# Binder swaps against a Streptomyces chitin-binding type-2 domain protein

The binder covers a mixed surface: greasy and aromatic side chains lie beside arginines, with an acidic residue and exposed loop backbone close by. The target is a chitin-binding type-2 domain-containing protein from Streptomyces, and the binder is a small helical protein. Every structure and every outcome here is computed; none is measured.

Target sequence: MTFLRNAAAAAAIAITTLAGLAAPAGADPAPKTAEAQATSTDGQSKTSTAGLSSSLFANTPVQRASSSAKPELAAANCWNGRTSGGRNFFMTCRARSYHVYVDCTNGRHLFPETFSGQWNFRLTCPAGTRAVWGGSW

Starting design: DENLSFDEAADLLAEEMAEYGEEAAQLVRLFIAVHSEDISYSDIVNSPQYQAIRRAVEEGDEERLKELSEEIKEEARRQYEEAQQ

Predicted structure:
């Protein structure tokens, strides 16, 4: 059935090609959105998106993730924060109720999704930007 | 210390700056993010730009930090615009 949908996608490929050609000069760039991919310790998954919320230095009450791998040493809700110089920021968070954010080179992205319990996060900055850091709010 | 991974070294630099405030740590992380594709960790710490950031932080020169922050944000904006092409 995937190939039947791909045959419809072949017609959609022509439509996609026309859509790309139909708006070459007037096409706006994709929205500047960050993406959250969360996996709970029992294997549940969630995804969420966040548009640009503010500049990196806005006075937003956030709690930056600790880089420590040891949660008992972290003062914040989030630990094991890291990035490899790409678009992704990784961390683990645990709280009864919290939100997450990622700072990208274009600004701060606050995710409106509420999380509860312990989740491992991959926060992906918009194309053309890089991950700076992240945490909870 | 010299055998740290890039992420470990970047975190060490940012945590050293956090003693001066979270804004200083954020600035260092932004600088590292802007330059991470083009240079090694050793090149980052020896660069004049990083050394200017450290001096301004250590001296508490808030006007200089604001100027450096705007320069780094401008470079990030240029990189974003180039990636859109």
């Amino acid at each position: 059935m995937t190939f039947l949908r791909n045959a419809a996608a072949a017609a959609a490929i022509a439509i996609t090609t026309l859509a790309g050609l139909a708006a070459p000069a007037g096409a706006d760039p994709a929205p500047k959105t960050a993406e959250a991919q969360a996996t709970s310790t029992d294997g549940q998954s969630k995804t969420s998106t966040a548009g640009l919320s503010s500049s990196l230095f806005a006075n937003t009450p956030v709690q930056r993730a600790s880089s420590s791998a040891k949660p008992e040493l972290a003062a914040a809700n989030c630990w094991n924060g890291r990035t490899s110089g790409g678009r992704n920021f990784f961390m683990t968070c645990r709280a009864r109720s919290y939100h997450v954010y990622v700072d990208c080179t274009n600004g701060r992205h606050l995710f409106p999704e509420t999380f509860s319990g312990q989740w491992n996060f991959r926060l992906t900055c918009p194309a053309g930007t890089r991950a700076v850091w992240g945490g909870s709010w | 210390d010299e055998n740290l991974s890039f992420d470990e070294a970047a975190d060490l630099l940012a945590e050293e700056m956090a003693e001066y405030g979270e804004e200083a740590a954020q600035l260092v992380r932004l600088f590292i993010a802007v330059h991470s594709e083009d240079i090694s960790y050793s090149d980052i710490v020896n660069s004049p730009q990083y050394q200017a950031i450290r001096r301004a932080v250590e001296e508490g020169d808030e006007e200089r930090l604001k100027e450096l922050s705007e320069e780094i944000k401008e470079e990030a904006r240029r990189q974003y615009e180039e990636a859109q092409q």

Helix 2 of the binder does most of the work in the starting design. Its L27 and L30 meet the target's F57, R29 lies against W133, and E22 forms a salt bridge with R64. Just past the helix, binder E37 pairs with the target's R130. Helix 1 adds D7 and D11, and helix 5 adds K73 and Y80. This design is the first incumbent, and each mutant is compared with the incumbent of its moment.

## 1. L27Y, R29I

Two swaps on helix 2 of the binder. L27 packs against the target's F57, and R29 lies against W133.

Placed in the incumbent, the pair is predicted to shift binding strongly and unfavorably, so neither swap is kept. The model offers no reliable pose, so new contacts can't be read. One likely factor is that isoleucine has no positive charge to offer the electron-rich ring of W133, but the two swaps aren't separated.

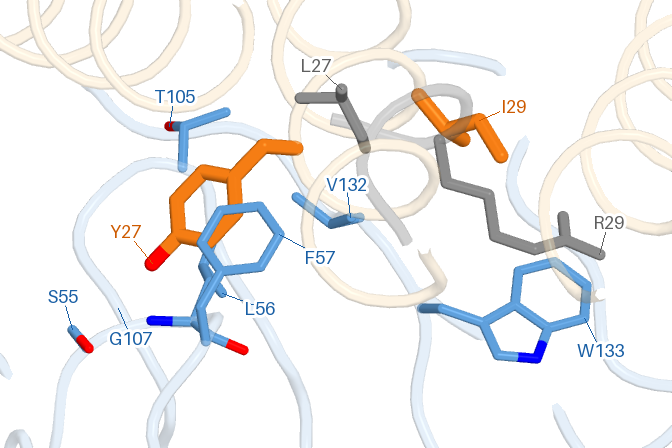
Close-up of L27Y and R29I, new side chains in orange and old in gray, laid onto the earlier design's pose, with target residues including F57 and W133 in blue. Dashes in these pictures mark polar contacts in a single prediction; the text counts only contacts that most of the models share.

## 2. D7H

D7 sits on helix 1 of the binder. It packs on the target's T83, and its side chain hydrogen-bonds to the backbone of S84.

D7H on the target: a probable wash, by prediction. The incumbent stays, with D7. The pose shifts, and H7 now packs on the target's R82 and W133. Elsewhere, binder F6 reaches T83, while the backbones of A33 and V34 hydrogen-bond to R130. These gains plausibly offset the lost aspartate contacts.

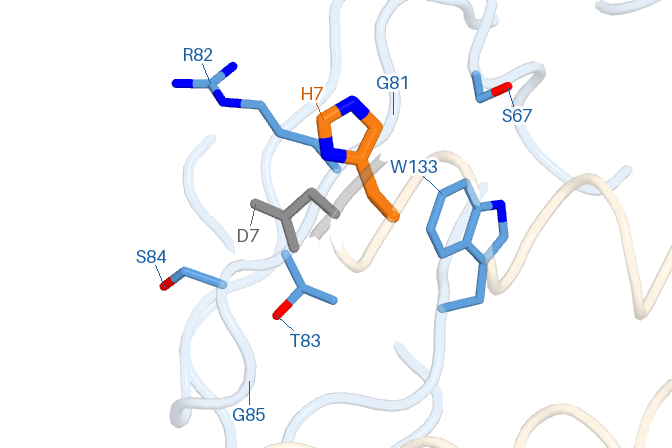
Close-up of D7H with target residues including R82, T83, S84 and W133.

## 3. D11T, R29T, Y80Q

Three swaps on two helices. Binder D11 packs on the target's S67, R29 on W133, and Y80, on helix 5, on G128.

The triple mutant probably binds much less strongly, according to the prediction, and is dropped. No trustworthy pose comes back. All three swaps alter side chains that touch the target, so the loss can't be assigned from this mutant alone.

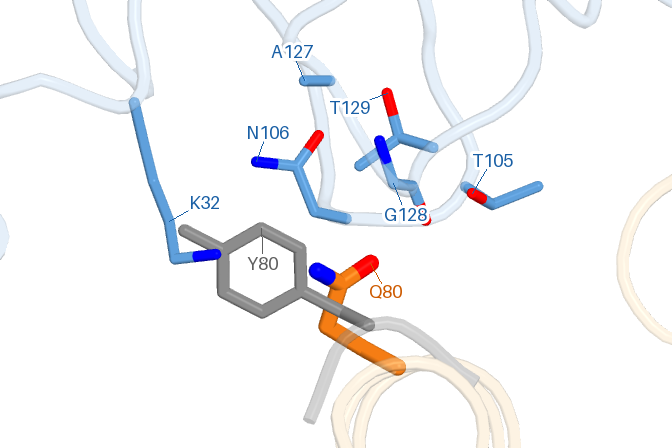
Close-up of Y80Q with target residues including K32, N106 and G128.

## 4. Y80R

Here Y80 changes alone. In the incumbent its side chain packs on the target's G128.

The Y80R mutant should bind the target far less tightly than the incumbent, the model predicts, so Y80 stays. The predicted placement is too uncertain to show what R80 touches. As a single swap, though, it ties the loss to this position. Arginine gives up the aromatic ring and adds a charge, which probably suits this loop surface poorly.

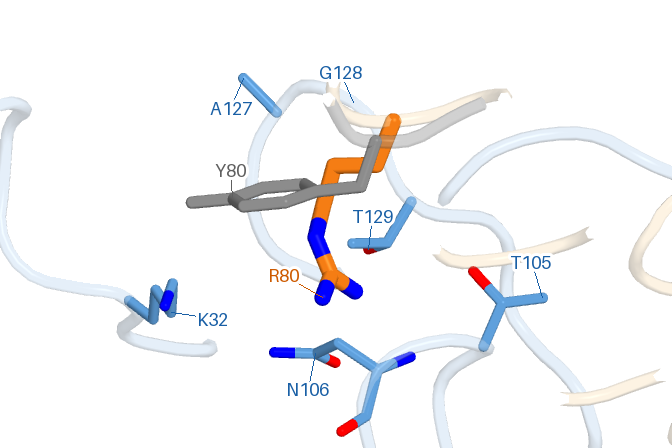
Close-up of Y80R laid onto the earlier design's pose, with target residues including K32, N106 and G128.

## 5. E15G, E22P, R29K

E15, on helix 1 of the binder, has no steady contact with the target. E22 forms a salt bridge with the target's R64, and R29 packs on W133.

Applied to the incumbent, this trio is predicted to disfavor binding strongly, and none of it is carried forward. The interface can't be modelled with confidence. Proline has no acid to pair with R64, which may contribute. R29K keeps the positive charge, but its own effect is hidden by the other two swaps.

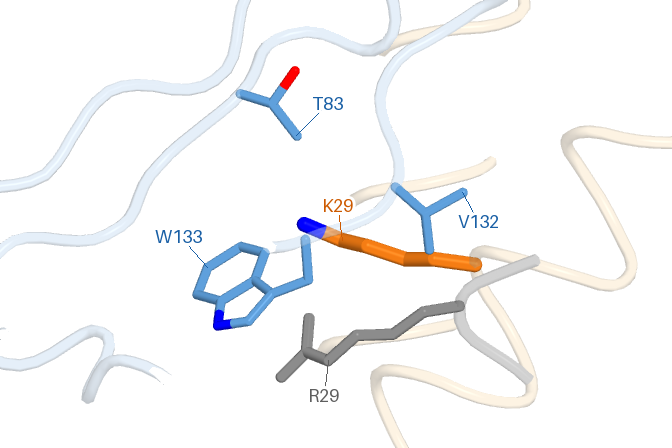
Close-up of R29K with target residues T83, V132 and W133.

## 6. R29T

This mutant changes only R29, the helix 2 residue that lies against the target's W133.

Predicted binding after R29T is far worse than that of the incumbent, and R29 remains. The model can't settle on a pose. Threonine is short and uncharged, so it probably can't replace arginine's broad, charged contact with the tryptophan ring. The result also shows that R29T alone could account for a large loss in mutant 3.

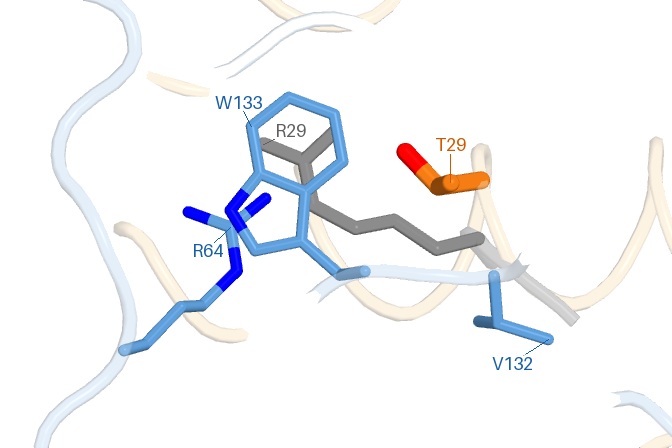
Close-up of R29T with target residues R64, V132 and W133.

## 7. A33S, Q79K

A33, on helix 2 of the binder, packs on the target's V132. Q79, on helix 5, makes only marginal contact with G128 and R130.

Placed in the incumbent, the two swaps are predicted to shift binding sharply away from the target, and both are discarded. There is no dependable pose to inspect. Serine brings a polar group to a greasy contact, a possible cost, though Q79K may share the blame.

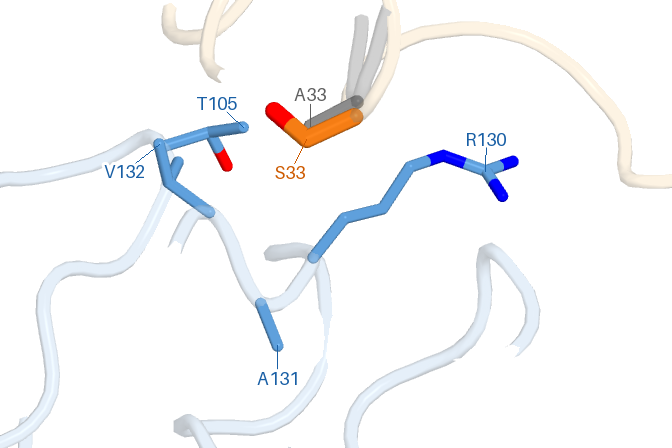
Close-up of A33S laid onto the earlier design's pose, with target residues including R130 and V132.

## 8. K66E, S69A, K73F

All three swaps are on helix 5 of the binder. K73 packs on the target's F57, while K66 and S69 have no steady contact.

The trio on the target: a probable impairment, and a large one in the prediction. The incumbent is unchanged. The new side chains have no clear modelled positions. Phenylalanine against F57 looks reasonable on paper, so the contacts don't explain this result.

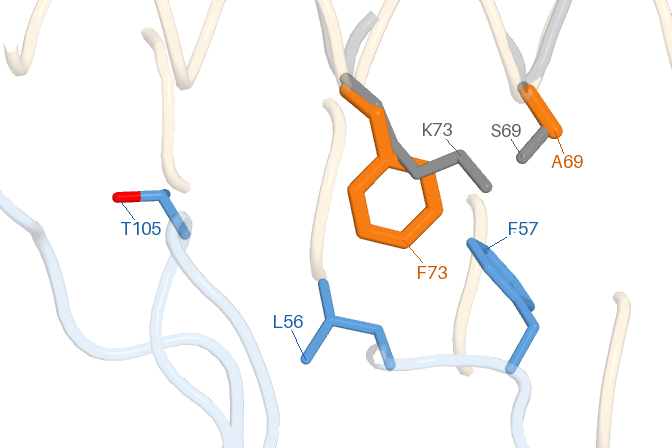
Close-up of S69A and K73F laid onto the earlier design's pose, with target residues L56, F57 and T105.

## 9. L30Q, S69K, K73F

Binder L30 packs on the target's L56, F57, T105 and V132. K73 packs on F57, and S69 has no steady contact.

This mutant probably binds far less strongly, by prediction, and is set aside. Again the pose is unresolved. Glutamine puts a polar amide where leucine fills a largely greasy contact, a plausible cost. K73F is present in both this mutant and the previous one, but never alone.

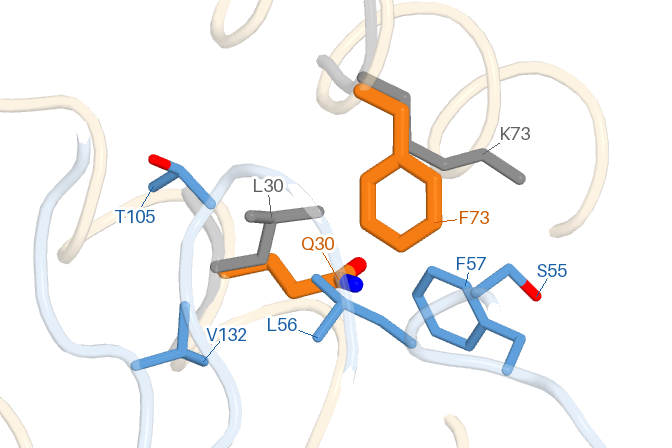
Close-up of L30Q and K73F laid onto the earlier design's pose, with target residues including L56, F57 and V132.

## 10. E22R, Q26L, R29I

Three neighbors on helix 2 change together. Binder E22 forms a salt bridge with the target's R64. Q26 packs on F57 and R64 and hydrogen-bonds to D103. R29 packs on W133.

The mutant should bind the target much less tightly than the incumbent, the prediction says, and the original residues stay. No firm pose emerges. E22R puts a positive charge where an acid had paired with R64, so repulsion is likely, but no single swap can be held responsible.

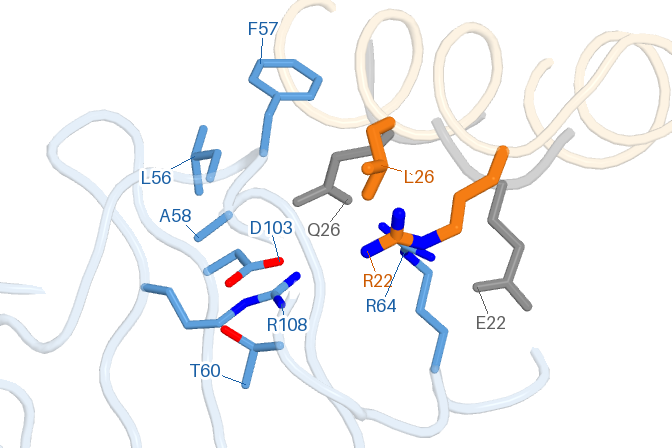
Close-up of E22R and Q26L laid onto the earlier design's pose, with target residues including F57, R64 and D103.

## 11. D11E, Y80L, Q84E

Binder D11 packs on the target's S67 and Y80 on G128. Q84, near the end of helix 5, only grazes A127.

Applied to the incumbent, these swaps are predicted to disfavor binding plainly, and they are not kept. The pose remains uncertain. Leucine keeps Y80's greasy character but loses the ring, which may matter here; the other two swaps cloud the reading.

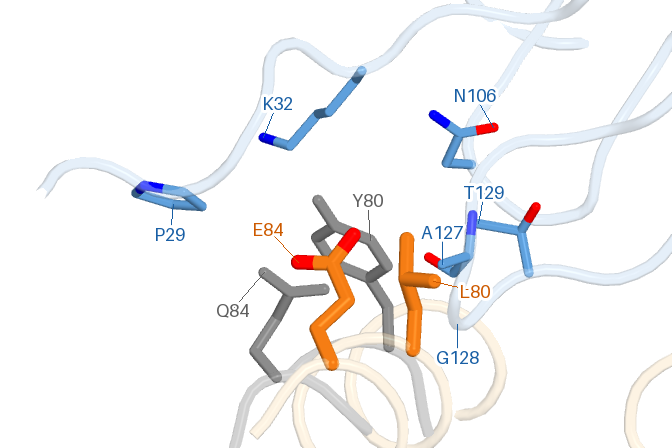
Close-up of Y80L and Q84E laid onto the earlier design's pose, with target residues including N106, A127 and G128.

## 12. L30I, E37G

L30 packs on the target's L56, F57, T105 and V132. E37, in the loop after helix 2, forms a salt bridge with R130.

Predicted binding after this pair is far worse than that of the incumbent, so L30 and E37 stay. The new contacts can't be trusted. Glycine has no side chain and so cannot keep the salt bridge, a likely part of the loss. The share due to L30I is unknown.

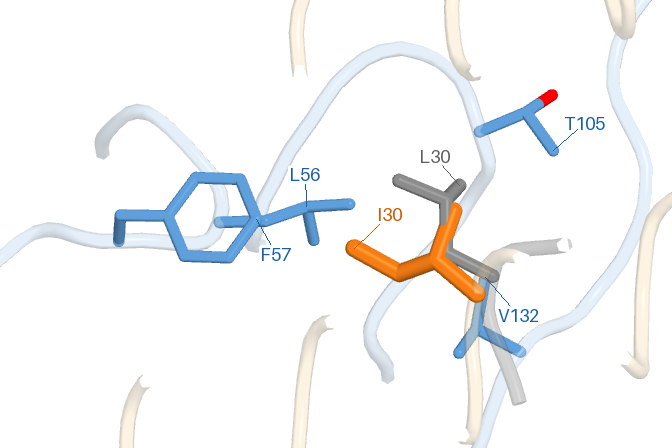
Close-up of L30I with target residues L56, F57, T105 and V132.

## 13. K66R, K73M

Both swaps are on helix 5 of the binder. K66 has no steady contact, and K73 packs on the target's F57.

Placed in the incumbent, the pair is predicted to shift binding favorably, by a plain margin. Both swaps carry forward. M73 keeps the contact with F57, R66 still has no steady partner, and binder F6 now packs on G85. Uncharged, flexible methionine probably suits the phenylalanine better than lysine does, though K66R can't be ruled out as a contributor.

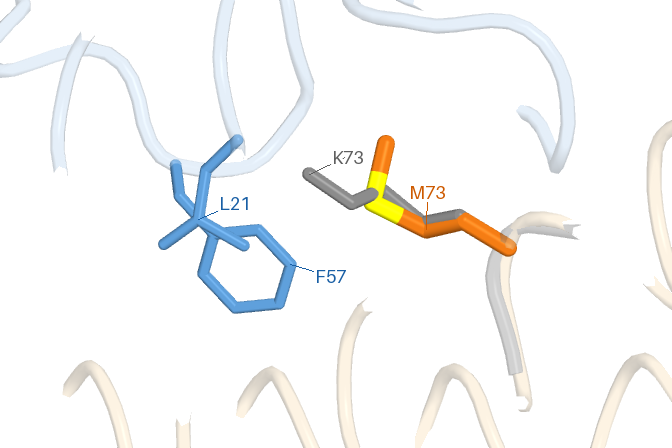
Close-up of K73M, with the old binder laid onto the new pose and target residues L21 and F57.

## 14. S69T

S69 is on helix 5, between the two positions just changed. It has no steady contact with the target.

S69T on the target: a probable improvement, predicted to be a plain one. T69 joins R66 and M73 in the incumbent. The pose shifts, yet T69 makes only a faint contact with F57. That is too little to explain the gain.

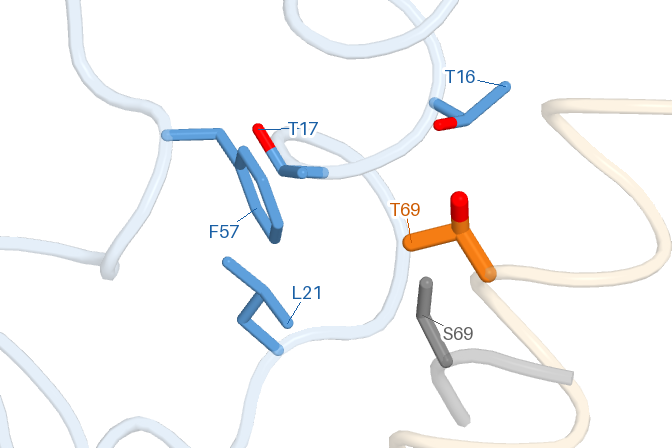
Close-up of S69T with target residues T16, T17, L21 and F57.

## 15. E23D, Q26Y, R66F

E23, on helix 2 of the binder, grazes the target's F57. Q26 packs on F57, and its side chain hydrogen-bonds to D103 and to the backbone of L56. R66 has no steady contact.

The triple mutant probably binds more strongly, a plain gain in the prediction, and all three swaps carry forward. In the shifted pose, D23 packs on F3 and L4 and forms a salt bridge with R64. Y26 packs on L4, F57, R64, D103, V132 and W133 and keeps a hydrogen bond to D103. F66 packs on N6 and A7. Binder L30 loses L56 and T105, and Y80 loses G128. Tyrosine's larger ring, with its polar hydroxyl, plausibly suits this mixed surface, but the three swaps aren't separated.

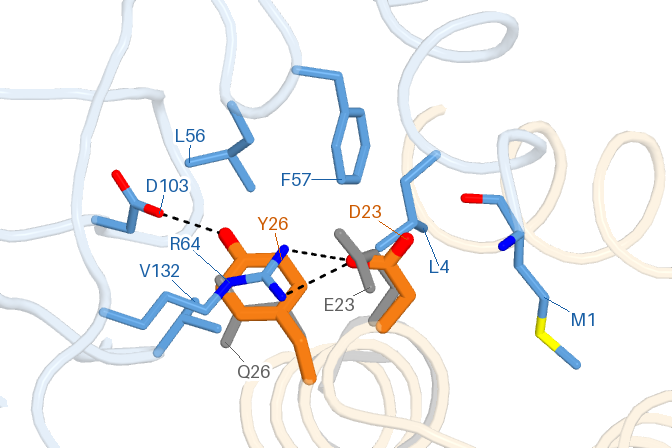
Close-up of E23D and Q26Y, with the old binder laid onto the new pose and target residues including L4, F57, R64 and D103.

## 16. L27V, V34D, F66Y

In the new incumbent, L27 packs on the target's F3 and F66 on N6 and A7. V34, also on helix 2, just grazes T105.

The mutant should bind the target far less tightly than the incumbent, by prediction, so L27, V34 and F66 are retained. The pose shifts, and none of the three new side chains holds a steady contact. Binder T69 also loses A7. Valine is shorter than leucine, which may help explain the lost F3 contact, but the swaps can't be ranked.

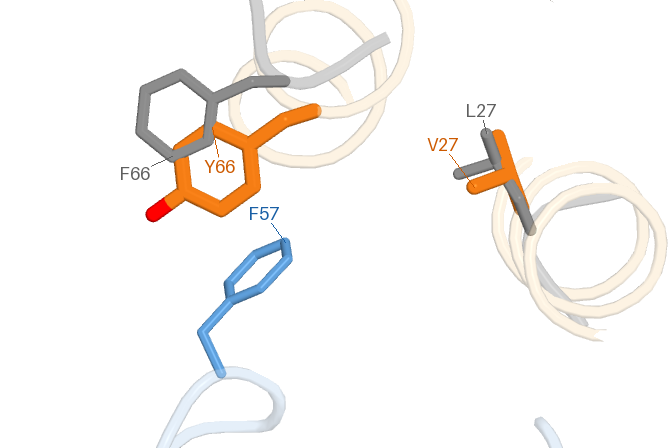
Close-up of L27V and F66Y, with the old binder laid onto the new pose and target residue F57.

## 17. A10V, S36P

A10, on helix 1 of the binder, has no steady contact. S36, at the end of helix 2, hydrogen-bonds to the target's R130.

Applied to the incumbent, the pair is predicted to disfavor binding plainly, and it is rejected. V10 and P36 make only glancing contact, with T83 and R130 respectively. D7 loses its packing and hydrogen bond to T83, and A33's backbone loses its hydrogen bond to R130. Proline's side chain cannot hydrogen-bond, which fits the weaker hold on R130; A10V may matter too.

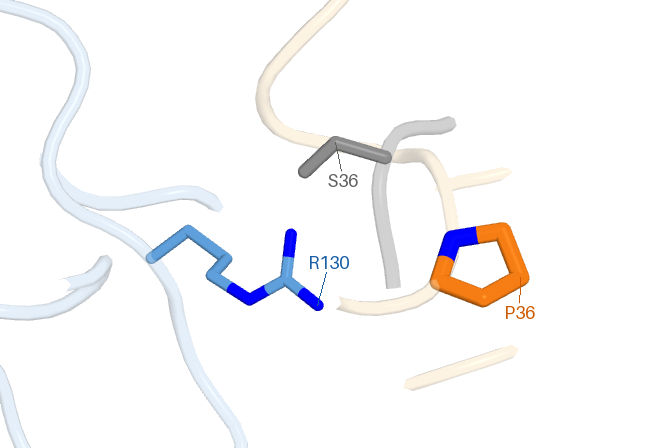
Close-up of S36P, with the old binder laid onto the new pose and target residue R130.

## 18. A9R, A33K, F66R

Binder A9 has no steady contact. A33 hydrogen-bonds through its backbone to the target's R130, and F66 packs on N6 and A7.

Predicted binding after these swaps is far worse than that of the incumbent, which stays as it was. The pose can't be relied on. A33K brings a positive charge close to R130, so repulsion is a reasonable suspicion, though not an isolated cause.

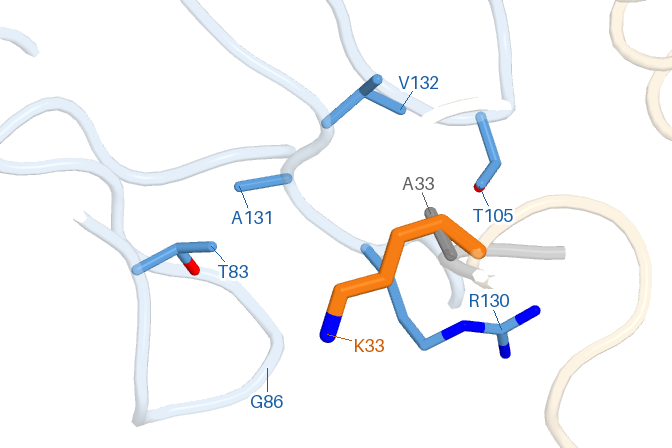
Close-up of A33K with target residues including T105, R130 and V132.

## 19. Y26S, V57Y

Y26 packs on the target's L4, F57, R64, D103, V132 and W133 and hydrogen-bonds to D103. V57, on helix 4 of the binder, has no steady contact.

Placed in the incumbent, the two swaps are predicted to shift binding strongly and unfavorably, and Y26 and V57 remain. No clear pose is available. Serine is far too small to cover what the tyrosine ring covers, a likely cause, though V57Y changed as well.

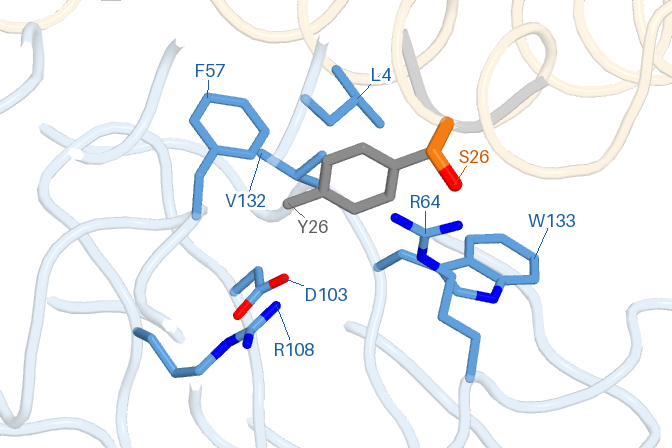
Close-up of Y26S laid onto the earlier design's pose, with target residues including L4, F57, D103 and W133.

## The final design

The overall best is the mutant 15 design. It differs from the start by E23D, Q26Y, K66F, S69T and K73M, and is predicted to bind far better.

Final sequence: DENLSFDEAADLLAEEMAEYGEDAAYLVRLFIAVHSEDISYSDIVNSPQYQAIRRAVEEGDEERLFELTEEIMEEARRQYEEAQQ

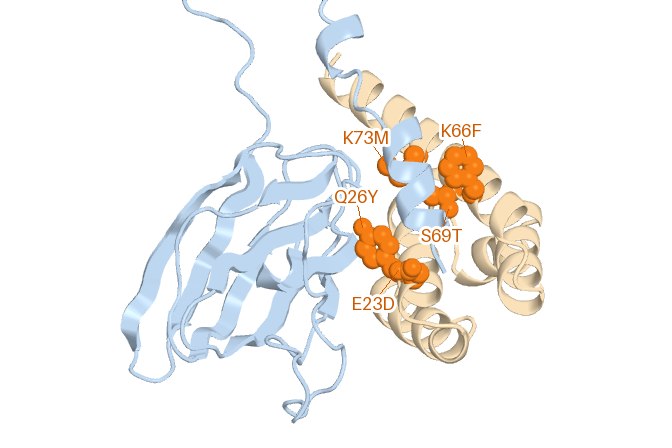
The whole final complex, target in pale blue and binder in pale orange, with the side chains that differ from the start as orange spheres.

## What this target wants from a binder

The predictions favor a helix 2 that mixes greasy, aromatic and charged side chains. At position 26, a large aromatic with a polar tip can cover F57, V132 and W133 while reaching D103. At 29, they favor arginine against W133: threonine alone is costly, and isoleucine and lysine fare badly in company. Leucine is the safer choice at 27 and 30, although its replacements were never tested alone.

Acids suit the target's arginines: E22 and D23 near R64, and E37 near R130. Position 33 seems to want a small, nonpolar residue, and S36 adds a hydrogen bond to R130.

On helix 5, the predictions favor phenylalanine at 66, threonine at 69 and methionine at 73, with only the threonine supported by a single swap. Tyrosine at 80 is worth keeping; in the final model it packs on I15, K32, N106 and T129. Position 7 is more forgiving, since histidine there is predicted to be neutral in the starting design.

What to avoid, on these predictions, is losing the R29 or Y80 side chain, placing positive charge beside R64 or R130, and trimming the large side chain at 26.